# Fitting a minibinder to an Aha1-like protein

A tyrosine lies on a β-strand at this site, its ring offering a surface for packing and its hydroxyl a partner for hydrogen bonds. It belongs to our target, the Activator of Hsp90 ATPase homologue 1/2-like C-terminal domain-containing protein from an unclassified Paenisporosarcina. All structures and binding outcomes here are computed, not measured.

Target sequence: MSNQTFVYTTYIRTNPERLWQALTNSEDTERYFFGSKLQSSWKLGEYVSFFRAEKLDVTGELVEVIPYEKLSYTWSAPENPTLRNEPSVVTFSLKEMDDTVKLTLIHSNLAVSDIVDSSDTFLGANNGWPAIMSNLKSYLETGETLKAIQA

Starting binder, 70 residues: QEKTYTLAELIKLLEEKFKNFPKKLKESLIEYLKKKFGGNEEKEMSVEDAEKDPDSIIAIFLRILFKLIQ

The predicted pose of the binder on its target:
């Protein structure tokens, strides 16, 4: 039964255009997102795919694309595609606040198994997203990711 | 023993195994399969045939599909 939601909010010293690029540009995601490369046209209704170490990690359908404001897509694991009846959904919301952008990540329609109750892993939405988002913040503010956060 | 599949069998398996995948991705996979079969409903494909395909997102998904149905 899919009914869990994970929410992560952070504030990043950047502008909405740069943050949007970091969320959609494969060269940026490769730096902060566990080495993930992206492939997408970024057009509503098209798909996005995430590759890590030449393996397809995630694929999703773009369900909302409002440049510099909101990005939403479904989230399916190709290696375990029958685990769920419905895909989960990832939504990024960007709100400009002077020299800072408030970034809110909502990963909805998660199953209980998508939440991993362990302090020693990056597995699960609740462990992976905070690591990725912390790397993103460091990357955008300093040009460097956090050495302790590696997959 | 490596098993082979017709176009109709592959489309059915794709819809079953990839039900949660993006609609446009599934449509692209189906269109690609139709081209590989060239309208020959009796033609069959094996995992070995899929592995020969070059590095494309479509080929990656086909390899995943064959892994899941074996």
């Amino acid at each position: 039964m899919s009914n869990q939601t994970f929410v992560y909010t952070t504030y990043i010293r950047t502008n909405p255009e740069r943050l949007w690029q970091a969320l959609t540009n494969s060269e940026d995601t490769e730096r902060y997102f566990f080495g993930s490369k992206l492939q997408s046209s970024w057009k509503l209704g098209e798909y996005v795919s995430f590759f890590r170490a030449e393996k397809l990690d995630v694929t999703g359908e773009l369900v909302e694309v409002i440049p510099y404001e909101k990005l939403s897509y479904t989230w399916s694991a190709p290696e375990n595609p029958t685990l769920r009846n419905e895909p989960s959904v990832v939504t990024f919301s960007l709100k400009e606040m002077d020299d800072t952008v408030k970034l809110t990540l909502i990963h909805s329609n998660l199953a209980v198994s998508d939440i991993v109750d362990s302090s020693d892993t990056f597995l699960g939405a609740n462990n992976g997203w905070p690591a990725i988002m912390s790397n993103l913040k460091s990357y955008l503010e300093t040009g460097e990711t956090l050495k302790a956060i590696q997959a | 023993q490596e098993k082979t599949y017709t176009l109709a069998e592959l489309i059915k398996l794709l819809e079953e195994k990839f039900k949660n995948f993006p609609k446009k991705l599934k449509e692209s996979l189906i269109e690609y399969l139709k081209k590989k079969f060239g309208g020959n409903e009796e033609k069959e494909m094996s995992v070995e045939d899929a592995e020969k395909d070059p590095d494309s997102i479509i080929a990656i998904f086909l390899r995943i599909l064959f892994k899941l149905i074996q």

The binder's loop at N20 to P22 and the start of its helix 2 lie across target Y47, T59 and S76, while helix 4 covers target F51, L56 and P78. Each mutant is made from the best binder so far, the working design, and compared with it.

## 1. I60K and I64S

In helix 4, I60 rests on target F51 and L56, and I64 on target L56 and P78. What happens when I60K and I64S make both polar?

The pair is expected to help, and is carried forward. K60 keeps touching target F51 and forms a salt bridge with E54, while S64 stays against target L56. Elsewhere, binder L68 gains target P78 and E79, and binder F61 leaves target T59 and P78. Lysine plausibly suits a ring with an acid beside it, though either substitution could be responsible.

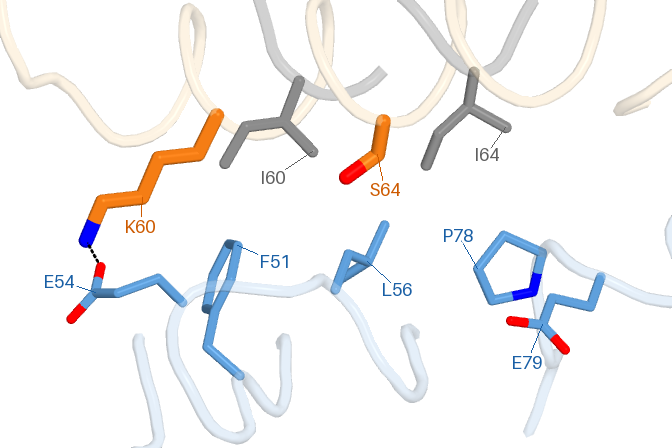
I60K and I64S near target F51, E54, L56 and P78, with old side chains gray, new ones orange and target residues blue. In every panel, a dashed line is a polar contact in that particular model; a bond that most other predictions lack is treated as absent in the text.

## 2. P22Q and L25M

The binder's loop residue P22 nestles against target Y47, T59, G60 and E61, and L25 in helix 2 shares Y47 and T59. How do P22Q and L25M fare there?

They are expected to hurt badly, and the mutant has no reliable placement on the target. Flexible side chains may be poor replacements for a compact patch of proline and leucine.

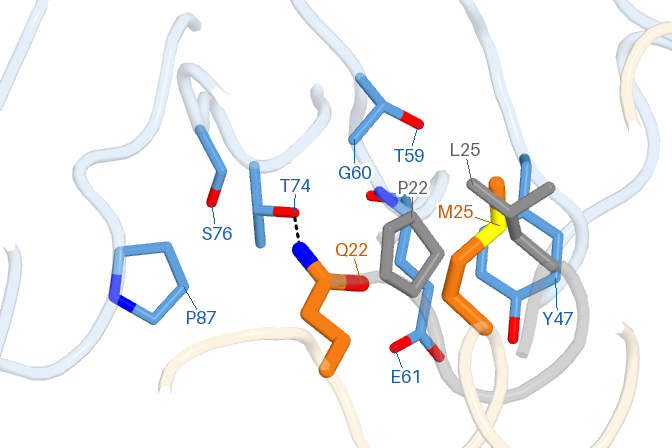
P22Q and L25M beside target Y47, T59, G60 and E61.

## 3. K23E and I57V

K23 in helix 2 only grazes target E61, while I57 in helix 4 now sits against target Q39 and F51. What follows from reversing a charge with K23E and trimming a carbon with I57V?

Predicted binding is about unchanged, so the working design stays. E23 makes no lasting contact, and V57 keeps isoleucine's partners, probably because it has the same β-branched shape.

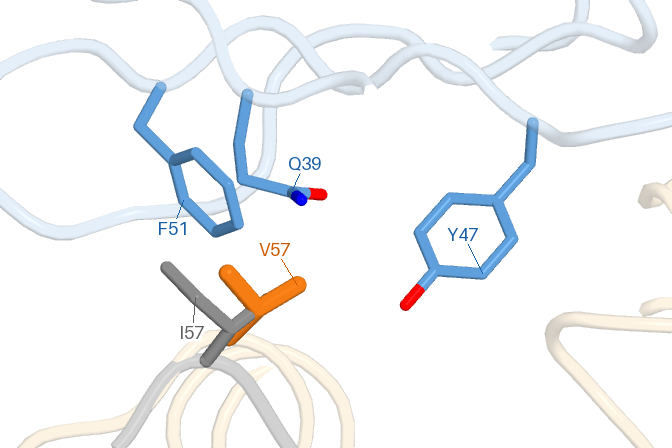
I57V with target Q39, Y47 and F51.

## 4. P22Q and L25A

Binder P22 and L25 both lean on target Y47 and T59. What if P22Q comes with a small neighbour, L25A?

Again the substitutions are expected to hurt greatly, leaving the bound arrangement uncertain. Long and short replacements at position 25 fare alike, which may implicate the shared loss of proline, although leucine could matter too.

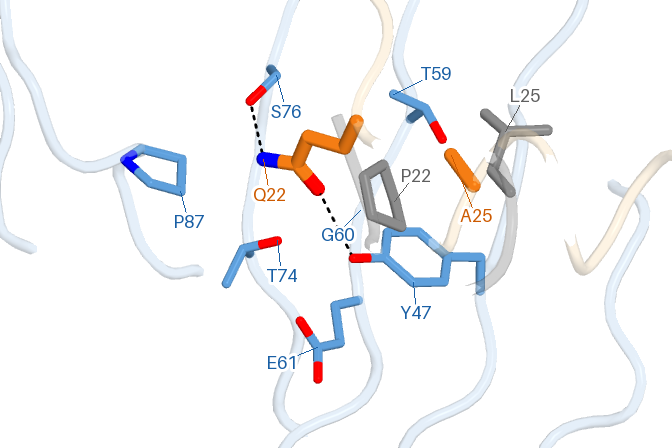
P22Q and L25A near target Y47, T59, G60 and E61.

## 5. P22R and K23H

Target E61 touches binder P22 and lies just within reach of binder K23. How do P22R and K23H do beside this acid?

This mutant is expected to hurt binding severely, and no dependable complex emerges. Arginine could in principle pair with glutamate, but it presumably cannot supply proline's close fit or backbone restraint.

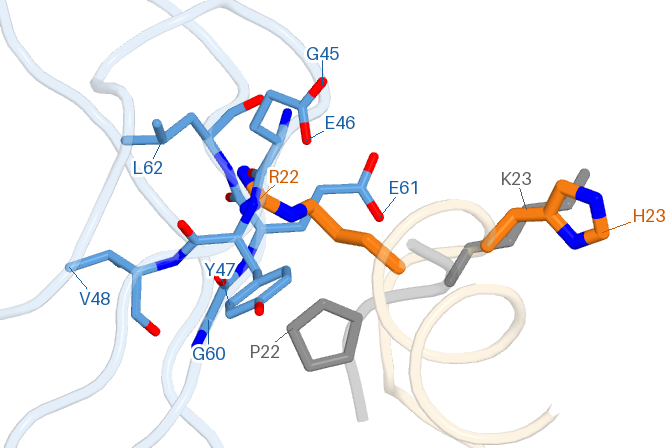
P22R and K23H, overlaid on the earlier design's pose, near target E46, Y47 and E61.

## 6. P22F and F61I

Binder P22 lies against target Y47 and T59 to E61, and F61 in helix 4 now meets target S49, F51 and L56. What comes of adding an aromatic ring with P22F and removing one with F61I?

Together they are expected to hurt, and the new contacts cannot be trusted. Hydrophobicity alone may not be enough at position 22, though F61I clouds that reading.

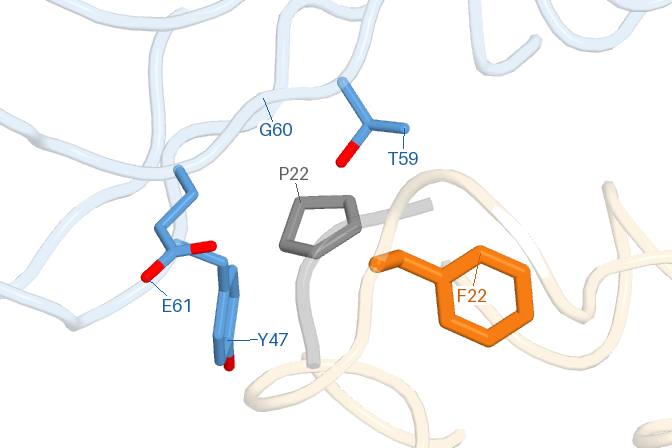
P22F among target Y47, T59, G60 and E61.

## 7. I57W

Binder I57 contacts target Q39 and F51. What does the much larger side chain of I57W do here?

On its own, it is expected to hurt a great deal, and the binder finds no convincing position. Since valine appears tolerated, the likely explanation is too little room for an indole.

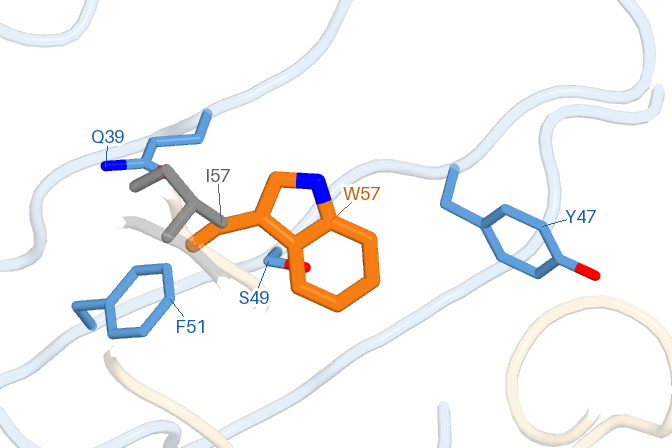
I57W beside target Q39, Y47, S49 and F51.

## 8. F21M and K24Y

F21 in the binder's loop presses on target T59, S76 and P78. K24 in helix 2 touches target G45 and forms a salt bridge with E46. Where do F21M and K24Y lead?

They are expected to hurt sharply, with no clear binding geometry. The loss of the phenyl ring, of the charge pair, or of both could account for it.

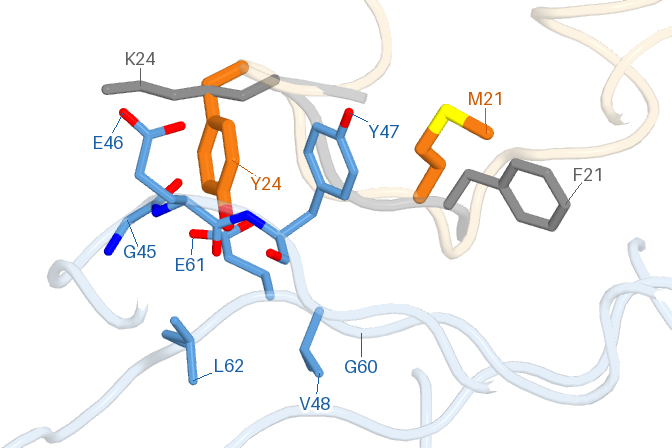
F21M and K24Y, overlaid on the earlier design's pose, with target G45, E46 and Y47.

## 9. F61H

Binder F61 is surrounded by target S49, F51 and L56. How does the smaller, polar ring of F61H compare?

It is expected to help greatly, and joins the working design. H61 retains those neighbours, reaches target Y47 and makes a hydrogen bond to S49. Histidine probably suits this mixed surface because it packs as a flat ring while satisfying a hydroxyl that phenylalanine can only cover.

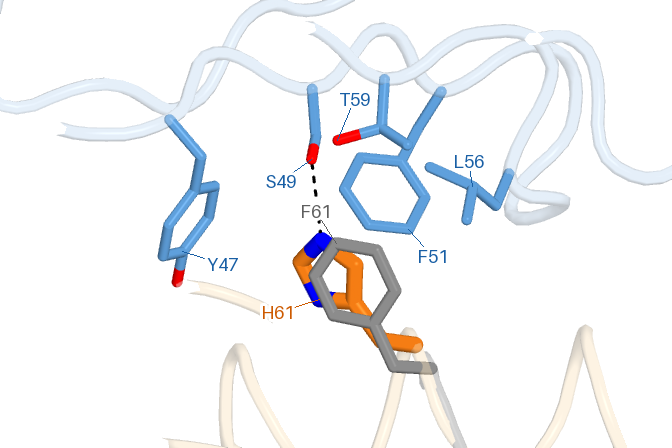
F61H among target Y47, S49, F51 and L56.

## 10. F21A and K24T

Binder F21 now touches target L56 as well as T59, S76 and P78, and binder K24 still pairs with target E46. What is the effect of shortening both through F21A and K24T?

Shortening them is expected to hurt heavily, and the binder's placement becomes doubtful. As in mutant 8, ring and charge disappear together, so their contributions cannot be separated.

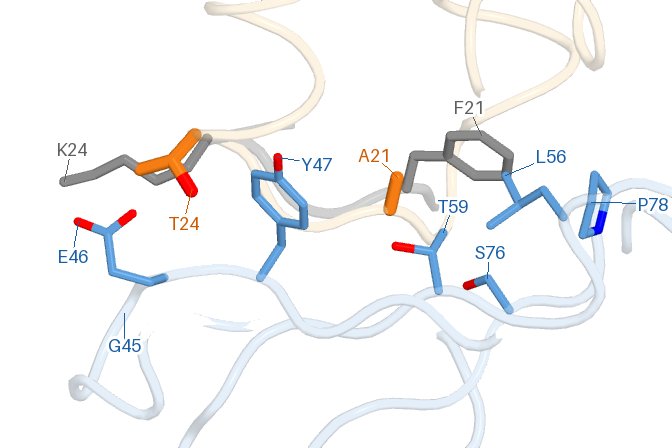
F21A and K24T, overlaid on the earlier design's pose, near target E46, T59, S76 and P78.

## 11. N20D and K67E

The binder's loop residue N20 hydrogen-bonds through its backbone to target S76, bonds to the backbone of R84 and touches P87. K67 in helix 4 has no regular partner. What do the acids of N20D and K67E bring?

They are expected to help, and both enter the working design. D20 gives up target R84 but adds a further hydrogen bond to S76 and contact with T82. E67 forms a salt bridge with target K55, while binder K24 loses its bridge to target E46. Either new polar pairing could explain the gain.

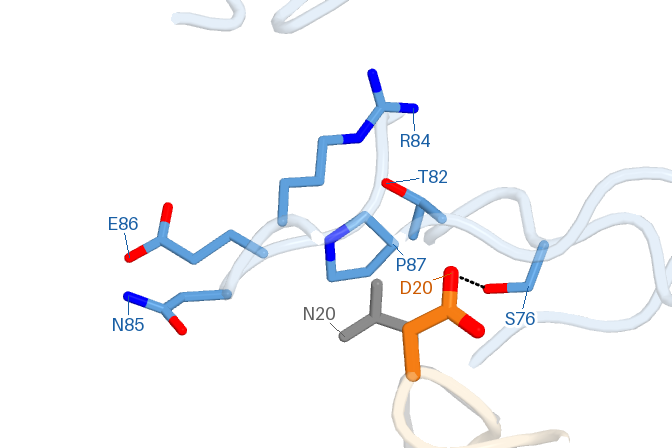
N20D near target S76, T82, R84 and P87.

## 12. D20L and F21Y

Binder D20 bonds to target S76 and touches T82 and P87, while binder F21 covers target T59, S76 and P78. What if D20L removes a polar group and F21Y adds one?

The exchange is expected to hurt. L20 lies along target R84, E86 and P87 but holds S76 only through its backbone. Y21 trades target P78 for L56, and binder F18 and L65 also lose P78. The missing hydrogen bond and looser packing may both contribute.

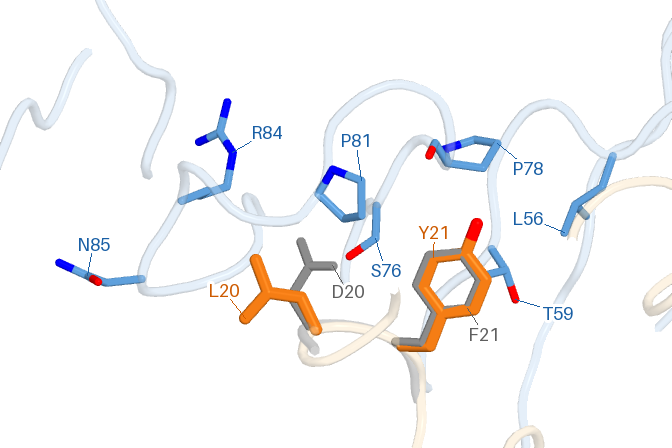
D20L and F21Y with target L56, T59, S76, P78 and R84.

## 13. F21Y and I57L

With binder F21 on target T59, S76 and P78, and binder I57 on target Q39 and F51, how do F21Y and I57L perform?

Conservative as they look, they are expected to hurt severely. Y21 keeps the same partners and binder K24 regains its bridge to target E46, but L57 loses target F51. This suggests that β-branching matters at position 57, though tyrosine may share the blame.

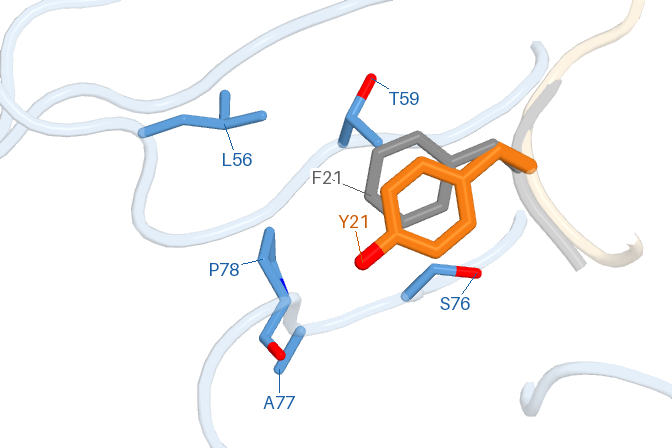
F21Y beside target T59, S76 and P78.

## 14. F21Y and S28D

S28 in helix 2 just brushes target Y47, and binder F21 sits on target T59, S76 and P78. What happens when S28D accompanies F21Y?

This combination is expected to hurt. Yet D28 hydrogen-bonds to target Y47, binder K24 also reaches that ring, and Y21 keeps its neighbours, so the contacts do not explain the result. Every mutant carrying F21Y falls behind, hinting that its hydroxyl is unwelcome.

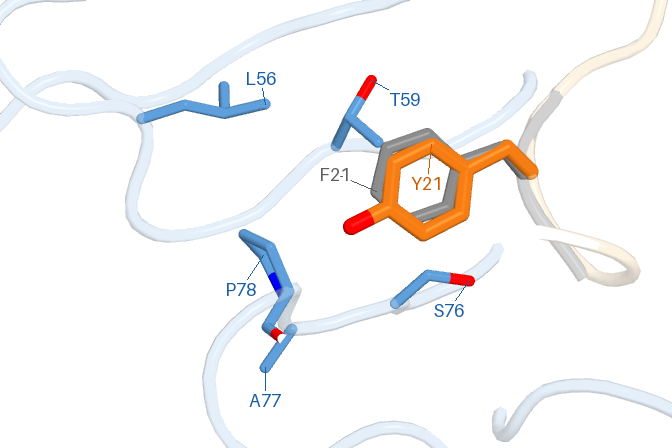
F21Y near target L56, T59, S76 and P78.

## 15. F18W

The binder's loop residue F18 rests against target P78. Does enlarging it with F18W make a difference?

It is expected neither to help nor to hurt, and is not kept. W18 has no persistent contact with the target, which suggests that this position contributes little.

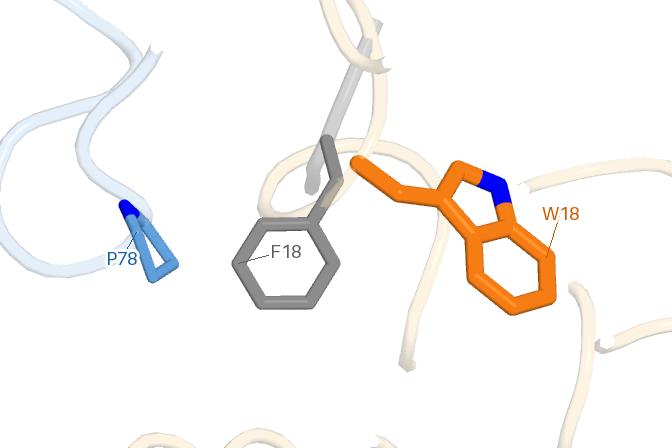
F18W with target P78.

## 16. K23Q and S64M

Binder K23 hardly reaches target E61, whereas binder S64 now touches target K55 and L56 and hydrogen-bonds to the L56 backbone. What do K23Q and S64M change?

They are expected to hurt greatly. Q23 remains marginal. M64 adds contact with target E79 but loses the hydrogen bond, and binder I57 slips off target F51. A small polar residue seems preferable at position 64, consistent with mutant 1.

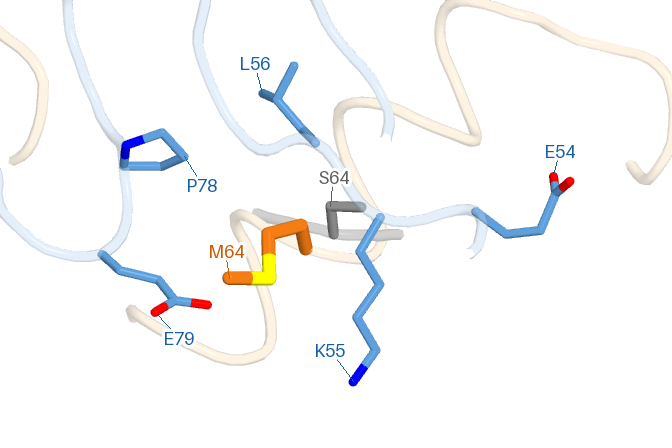
S64M among target K55, L56, P78 and E79.

## 17. K23M and L25V

Binder L25 lies on target Y47 and T59, with binder K23 at the fringe near target E61. How does helix 2 take K23M and L25V?

The pair is expected to hurt badly, and no trustworthy bound structure results. Because position 23 appears to tolerate a charge reversal, suspicion falls on valine, which is shorter than leucine and less suited to a helix.

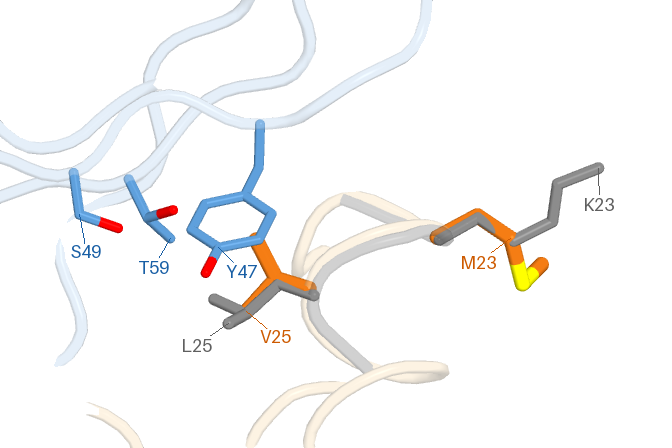
K23M and L25V, overlaid on the earlier design's pose, near target Y47, S49 and T59.

## What this target wants

The best design is mutant 11, which carries N20D, I60K, F61H, I64S and K67E. It is predicted to bind far better than the starting binder, with a confidently modelled interface.

Final sequence: QEKTYTLAELIKLLEEKFKDFPKKLKESLIEYLKKKFGGNEEKEMSVEDAEKDPDSIIAKHLRSLFELIQ

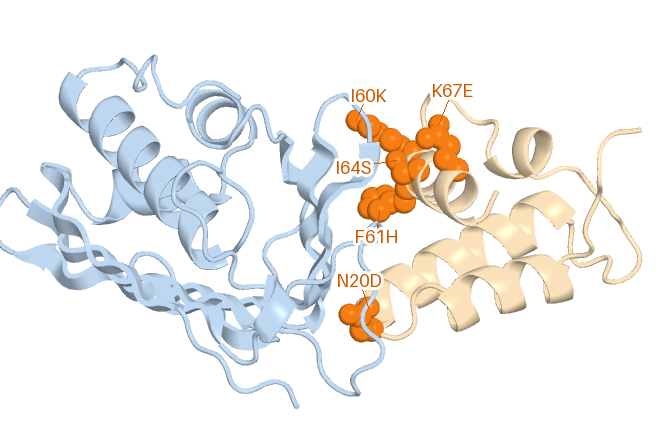
The final complex, with the target pale blue, the binder pale orange and side chains that differ from the start as orange spheres.

The predictions favor a closely fitted hydrophobic patch on the binder: F21 against target T59, S76 and P78, with P22 and L25 against target Y47 and T59. Every mutant that alters this patch fares worse, although none changes just one residue. Binder position 57 appears to need a modest β-branched side chain against target Q39 and F51.

Around these anchors, the predictions favor polar side chains with specific partners. The clearest case is binder H61, which bonds to target S49. With support only from paired substitutions, they also favor binder D20 at target S76, binder S64 at the target's L56 backbone, and binder K60 and E67 opposite target E54 and K55, respectively.

They argue against bulk at binder positions 57 and 64, tyrosine at 21, and replacing the proline at 22. Positions 18 and 23 appear to offer more freedom.